# Side-chain replacements in a minibinder against archaeal ribonuclease P protein component 4

The starting design is a helical minibinder of 81 residues that rests mainly through its third and fourth helices against the strands and loops of its target, archaeal ribonuclease P protein component 4.

Target sequence: MGRRHVGKRDAKDIARERIETLFGLAEKEALGGSTARAKRYVTLALRLGERHKVRAGHKRTYCPSCYAFFTPPKNLRVRTHNGRVSMTCLECGHIIRYPVKRPRA

Starting design: MSPVDALIKLIKINLKKYGKKPLSKKEEEALRKIFEKYSNSEKISVVGHRFIVAMGDDNVSKRNKEILAHAVFDALDVLQQ

On binder helix 3, His49 and Ile52 meet a largely hydrophobic target surface that includes Phe70, Leu76, Val85, Met87 and Tyr98. On helix 4, Phe73 lies against target Val85 and Val100, while Asp74 and Asp77 pair with target Arg102. All structures and outcomes here are computed predictions, plausible but untested by experiment.

Each trial modifies the incumbent, the best design so far, and is compared with it. Residues belong to the binder unless assigned to the target.

## Trial 1: F73W and Q80E

With F73W and Q80E, the design is far less likely to bind, by the model. Phe73 fits between target segments Gly83–Val85 and Val100–Arg102, and Gln80 hydrogen-bonds to target Thr80; the variant has no reliable placement. The larger indole may fit poorly, although the new charge could also contribute.

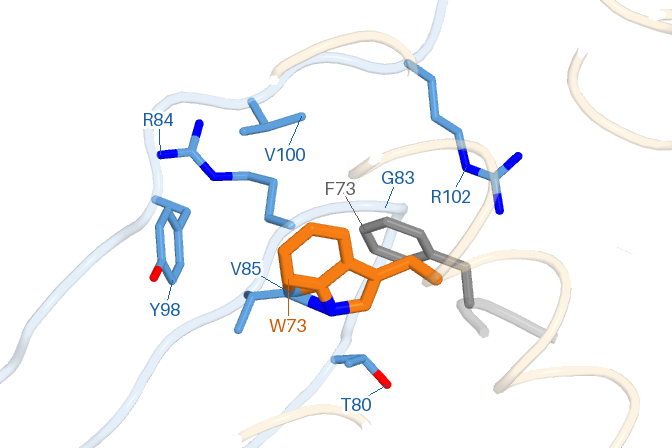
F73W near target Val85, Val100 and Arg102, with the old side chain gray, the new one orange and target residues blue. Dashes in these pictures mark polar contacts in a single prediction; the discussion ignores those that don't recur across predictions.

## Trial 2: S45N, V46S, I52E and F73Y

Combining S45N, V46S, I52E and F73Y makes predicted affinity fall sharply, and no dependable pose emerges. In the incumbent, Ser45 and Val46 touch target Pro73 and Pro72, and Ile52 nestles against target Val85, Met87 and Tyr98. Burying a carboxylate in that last patch is probably costly, but its effect is not isolated.

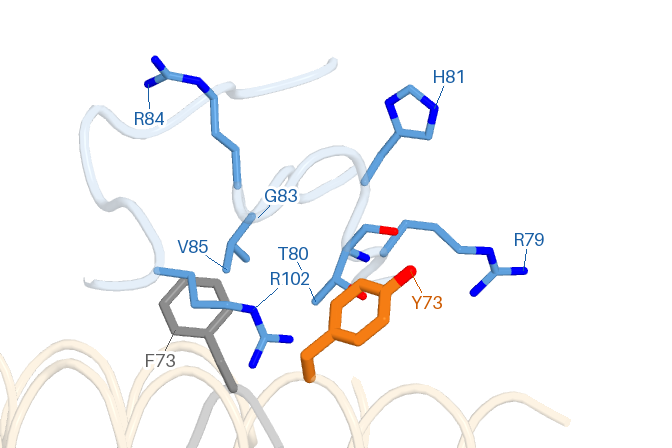
F73Y laid onto the earlier pose, near target Thr80, Val85 and Arg102.

## Trial 3: D5S, S41D, A69R and V72Y

With D5S, S41D, A69R and V72Y, the modelled interface improves greatly, and the variant becomes the incumbent. Ser41 and Val72 have no steady target contact, whereas Asp41 makes a salt bridge and a backbone hydrogen bond with target Arg79, and Tyr72 leans on target Thr80 and hydrogen-bonds to it. Arg69 keeps the alanine's contact with target Pro103 and adds a hydrogen bond to the backbone of target Lys101. Position 5 stays outside the interface.

Elsewhere, Tyr38 and Glu42 take over from Lys43 against target Pro73, and Lys37 loses its salt bridge to target Glu27. The added polar contacts plausibly explain the gain, though no single replacement can be credited.

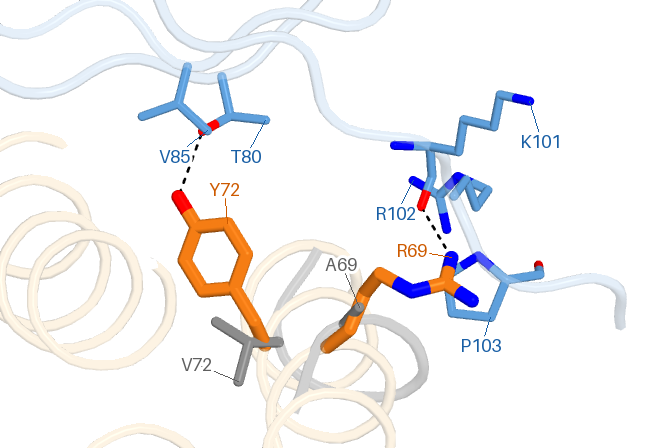
A69R and V72Y with target Thr80, Lys101 and Pro103.

## Trial 4: H49V

The H49V variant is predicted to bind far more weakly. His49 hydrogen-bonds to the backbone of target Arg60 and sits among target Phe70, Pro72, Leu76 and Met87. With valine, the model cannot place the binder reliably. A short, branched side chain cannot make that bond and probably leaves the site underfilled.

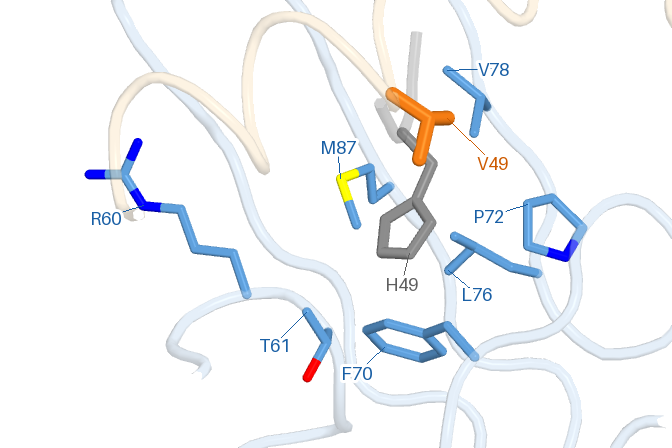
H49V among target Arg60, Phe70, Pro72, Leu76 and Met87.

## Trial 5: E42S and G56Q

Under E42S and G56Q, the modelled interface deteriorates severely. Ser42 gives up the glutamate's contact with target Pro73. Gln56 presses against target Arg60 and Tyr98, where glycine only grazes the surface, but the backbone hydrogen bonds from Ile52 to target Arg60 and from Asp41 to target Arg79 disappear. Either replacement may disturb the seating of helix 3.

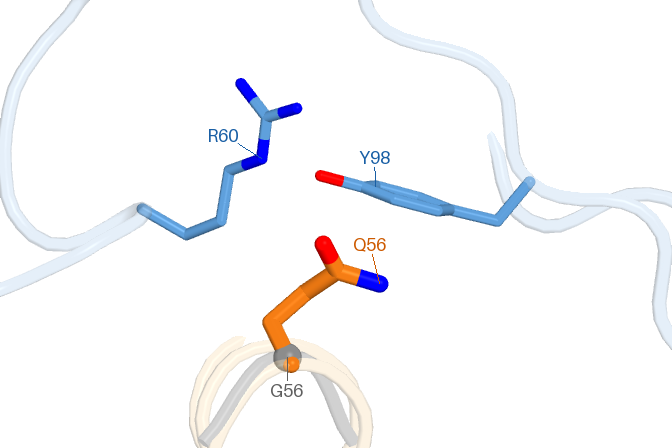
G56Q beside target Arg60 and Tyr98.

## Trial 6: E42K, G48P, R69E and H70R

Together, E42K, G48P, R69E and H70R make binding far less likely, by the model. The original residues lie by target Pro73, Val78, Lys101 and Pro103, and the variant finds no convincing pose. Proline may distort helix 3, while the charge reversals at 42 and 69 offer other explanations.

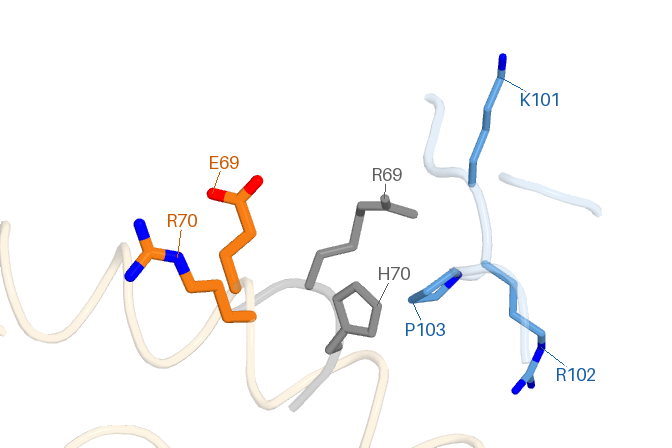
R69E and H70R laid onto the earlier pose, near target Lys101, Arg102 and Pro103.

## Trial 7: R69W

With R69W alone, predicted affinity falls steeply and the binder's placement becomes uncertain. Arg69 reaches the backbone of target Lys101 while lying along target Pro103. A rigid, bulky indole probably cannot reproduce this combination of a flexible stem and a hydrogen-bonding tip.

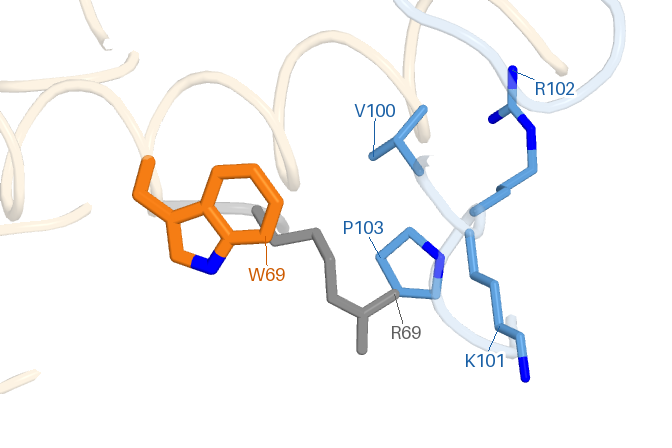
R69W laid onto the earlier pose, beside target Val100 through Pro103.

## Trial 8: D41S and R69A

Restoring the starting residues through D41S and R69A leaves a design predicted to bind much more weakly. The side chains that bond to target Arg79 and Lys101 are removed together, and no trustworthy pose remains. Tyr72 apparently cannot sustain the earlier gain without them.

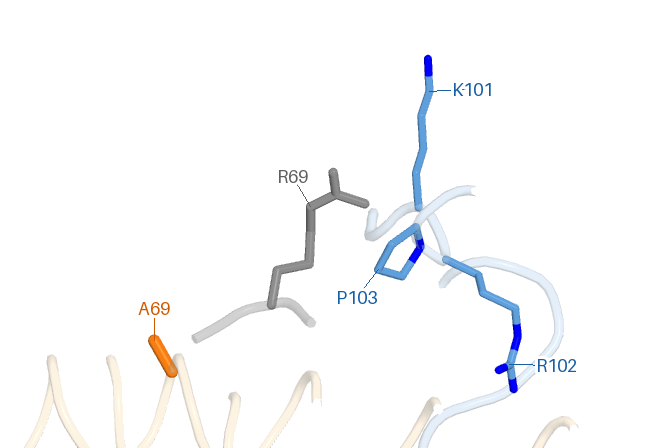
R69A laid onto the earlier pose, near target Lys101, Arg102 and Pro103.

## Trial 9: S45T and R69L

The pair S45T and R69L makes the design much less likely to bind, by the model, with no settled pose. Ser45 hydrogen-bonds to target Arg79 and the backbone of target Val78, in a close fit that an extra methyl might crowd. Leucine, meanwhile, cannot supply the arginine's bond to target Lys101.

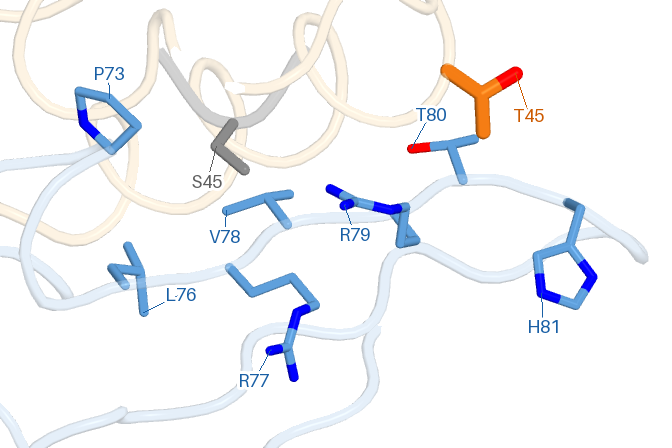
S45T laid onto the earlier pose, near target Pro73, Arg77, Val78 and Arg79.

## Trial 10: I34K

With I34K, predicted affinity rises, and the replacement is carried forward. Neither isoleucine nor lysine at this helix 2 position touches the target steadily, so the contacts do not explain the gain.

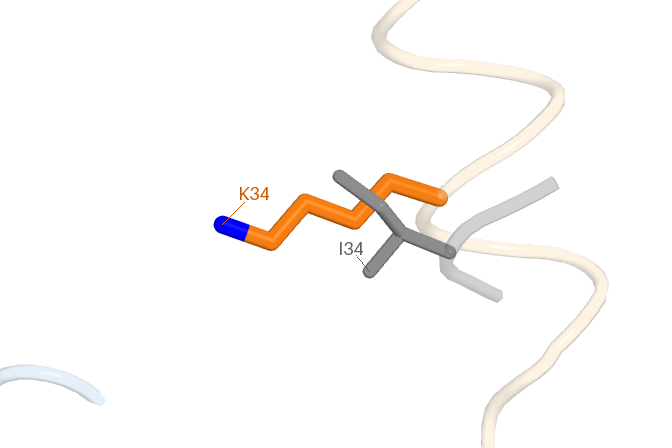
I34K, with no target residue close enough to be drawn.

## Trial 11: D41S

On its own, D41S leaves predicted affinity about the same, and the incumbent keeps Asp41. Serine loses the salt bridge with target Arg79 but preserves the backbone hydrogen bond. The charge thus seems dispensable, which points toward R69A as the main liability in trial 8, although that variant lacks Lys34.

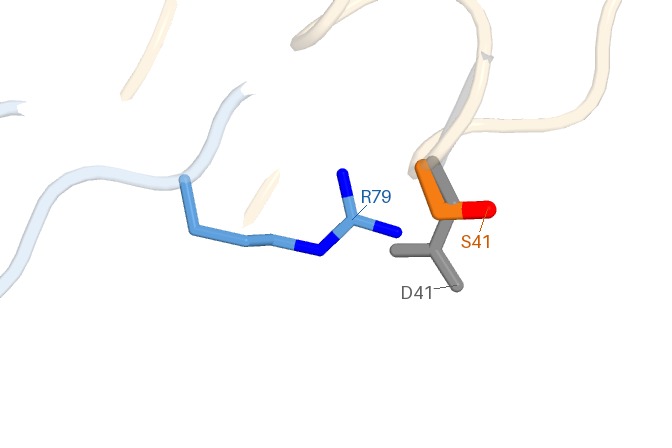
D41S beside target Arg79.

## Trial 12: D41Q, E42K, I44L and V46L

With D41Q, E42K, I44L and V46L, the modelled interface deteriorates greatly. In the incumbent, this part of helix 3 faces target Pro72, Pro73 and Arg79. The variant sits differently, with Lys42 against target Leu31, Leu44 against target Pro73, and Gln41 and Leu46 making only glancing contact. Which replacement drives the move is unresolved.

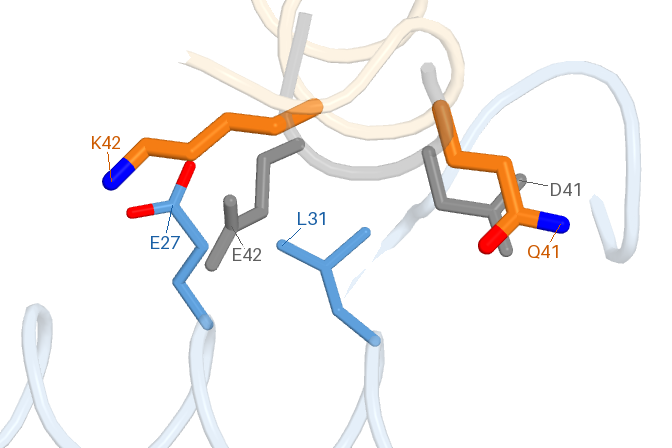
D41Q and E42K near target Glu27 and Leu31, with the old binder laid onto the new pose.

## Trial 13: H49E, F51W, Y72S and F73L

The variant carrying H49E, F51W, Y72S and F73L is predicted to bind far more weakly and has no clear placement. Glutamate brings charge to the largely hydrophobic site of His49, tryptophan adds bulk by target Val100, and both aromatic rings against target Thr80 are removed. Any of these could contribute.

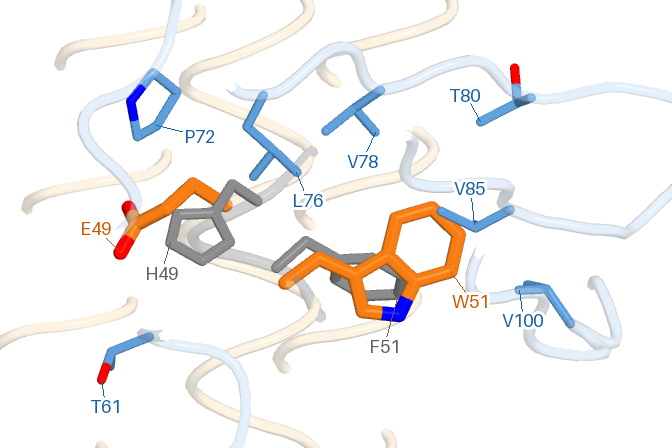
H49E and F51W with target Pro72, Leu76, Val85 and Val100.

## Trial 14: L7A and L10F

With L7A and L10F, the design is predicted to bind more tightly and becomes the incumbent. Neither helix 1 position contacts the target steadily before or after, and Ser45 and Val46 actually lose packing against target Val78 and Pro73, respectively. The contacts do not account for the gain; repacking within the binder is one possibility.

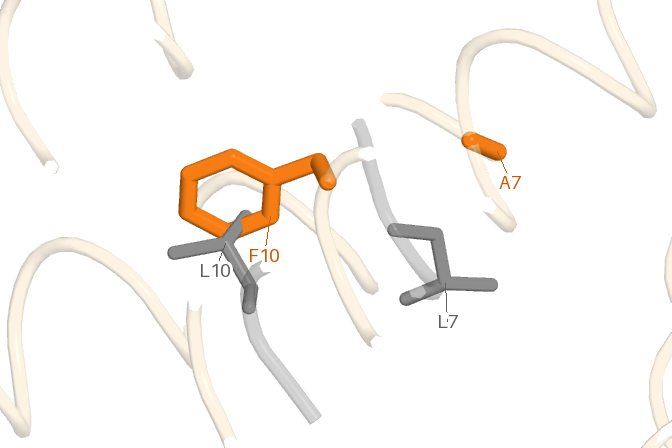
L7A and L10F, with the old binder laid onto the new pose and no target residue near enough to draw.

## Trial 15: F73Y and D77K

After F73Y and D77K, predicted affinity is essentially unchanged, so neither is kept. Tyr73 retains the ring's contacts and adds a hydrogen bond to the backbone of target Val100, while Lys77 forfeits the salt bridge with target Arg102. The effects could cancel, or both could be small.

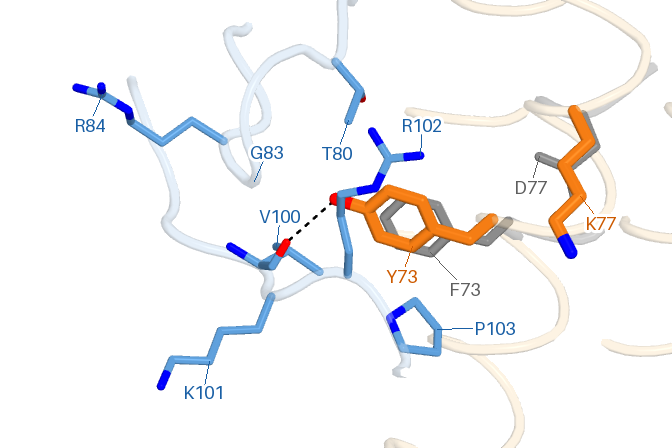
F73Y and D77K with target Thr80, Val100 and Arg102.

## Trial 16: D41S and F73Y

With D41S and F73Y, the design is about as likely to bind, by the model, and the incumbent stands. Tyr73 again bonds to target Val100, and Ser41 retains only the backbone bond to target Arg79. Since D41S alone is neutral, the hydroxyl seems to add little, which suggests that the Asp77 salt bridge also matters little.

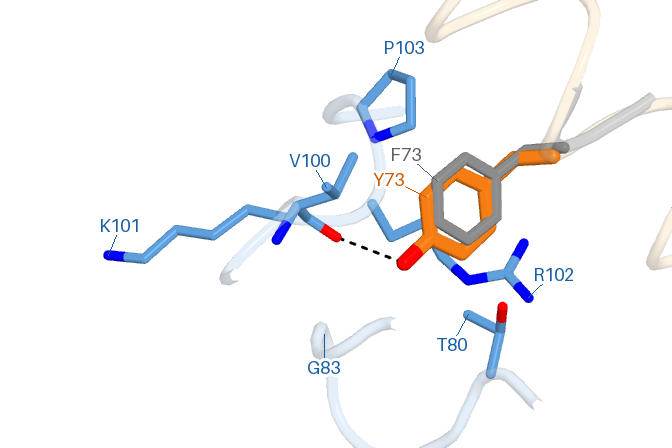
F73Y beside target Thr80 and Val100 through Pro103.

## Trial 17: K43L and Q80E

Under K43L and Q80E, predicted affinity holds steady, and neither is adopted. Position 43 remains off the interface, and Glu80 merely brushes target Thr80, losing the glutamine's hydrogen bond to its backbone. This tolerance hints that F73W is the costlier replacement in trial 1, though the backgrounds differ.

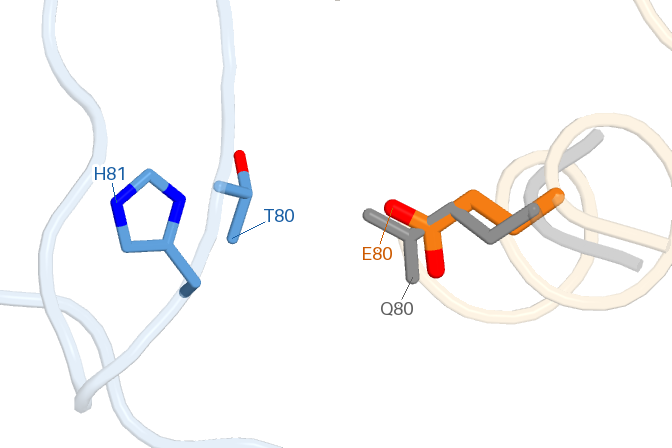
Q80E near target Thr80 and His81.

## Trial 18: F51Y and R69I

With F51Y and R69I, the modelled interface deteriorates sharply. Phe51 and Arg69 both rest against target Val100, but neither successor holds a steady contact. The binder shifts, breaking the hydrogen bonds from Asp41 and Ser45 to target Arg79 and parting His49 from target Met87. This fits a need for arginine at 69, although the hydroxyl at 51 may share responsibility.

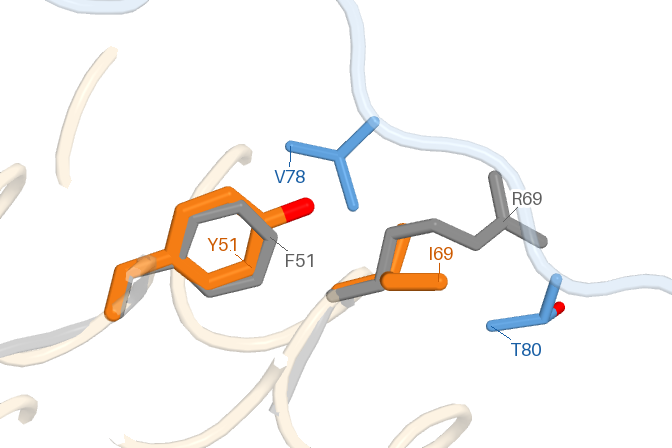
R69I and F51Y with target Val78 and Thr80, the old binder laid onto the new pose.

## Trial 19: E42N, I44N, M55F and F73Y

Combining E42N, I44N, M55F and F73Y makes binding far less likely, by the model, and yields no credible pose. In the incumbent, Glu42 meets target Pro73, while Ile44 and Met55 only skim target Val78 and Arg60. Since Tyr73 is tolerated in trials 15 and 16, the helix 3 replacements are the likelier cause, perhaps because asparagine suits helices poorly.

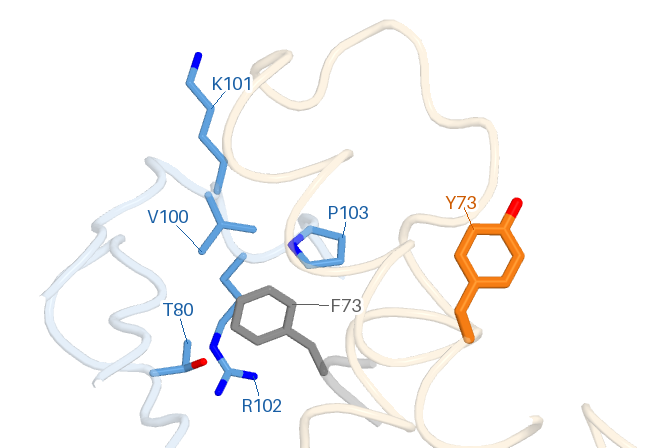
F73Y laid onto the earlier pose, near target Thr80, Val100 and Pro103.

## The final design: D5S, L7A, L10F, I34K, S41D, A69R and V72Y

The best design is that of trial 14, which also carries the replacements from trials 3 and 10. It is predicted to bind far more tightly than the starting design, and its interface is modelled with confidence.

Final design: MSPVSAAIKFIKINLKKYGKKPLSKKEEEALRKKFEKYSNDEKISVVGHRFIVAMGDDNVSKRNKEILRHAYFDALDVLQQ

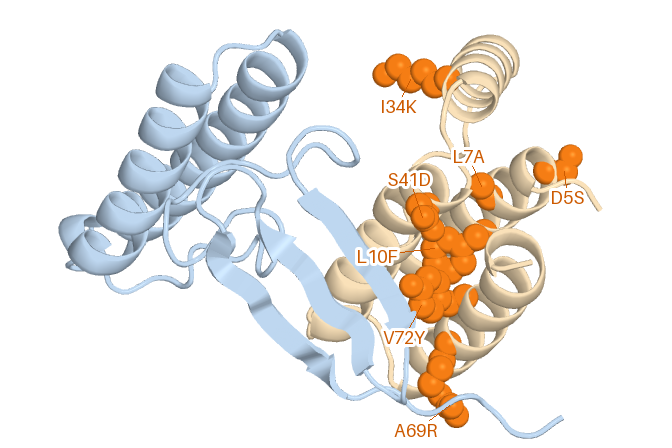
The final complex, with the target pale blue, the binder pale orange and side chains that differ from the start as orange spheres.

## What this target wants from a binder

On helix 3, the predictions favor histidine at 49, which combines ring packing with a bond to the backbone of target Arg60. Combined replacements suggest, less firmly, keeping hydrophobic Ile52 against target Val85, Met87 and Tyr98, Phe51 against target Val100, Glu42 by target Pro73, and small residues at 45 and 56.

On helix 4, they favor arginine at 69, reaching the backbone of target Lys101, along with tyrosine at 72 against target Thr80 and phenylalanine or tyrosine at 73. Although the target is rich in arginine, the salt bridges from Asp41 and Asp77 each appear dispensable, so close fit and bonds to the target backbone seem to matter more.

The clearest things to avoid are valine at 49 and tryptophan at 69, and every variant that gives up Arg69 fares much worse in the model. Acidic residues at 49 or 52, tryptophan at 73 and proline within helix 3 are also suspect, though each is seen only alongside other replacements.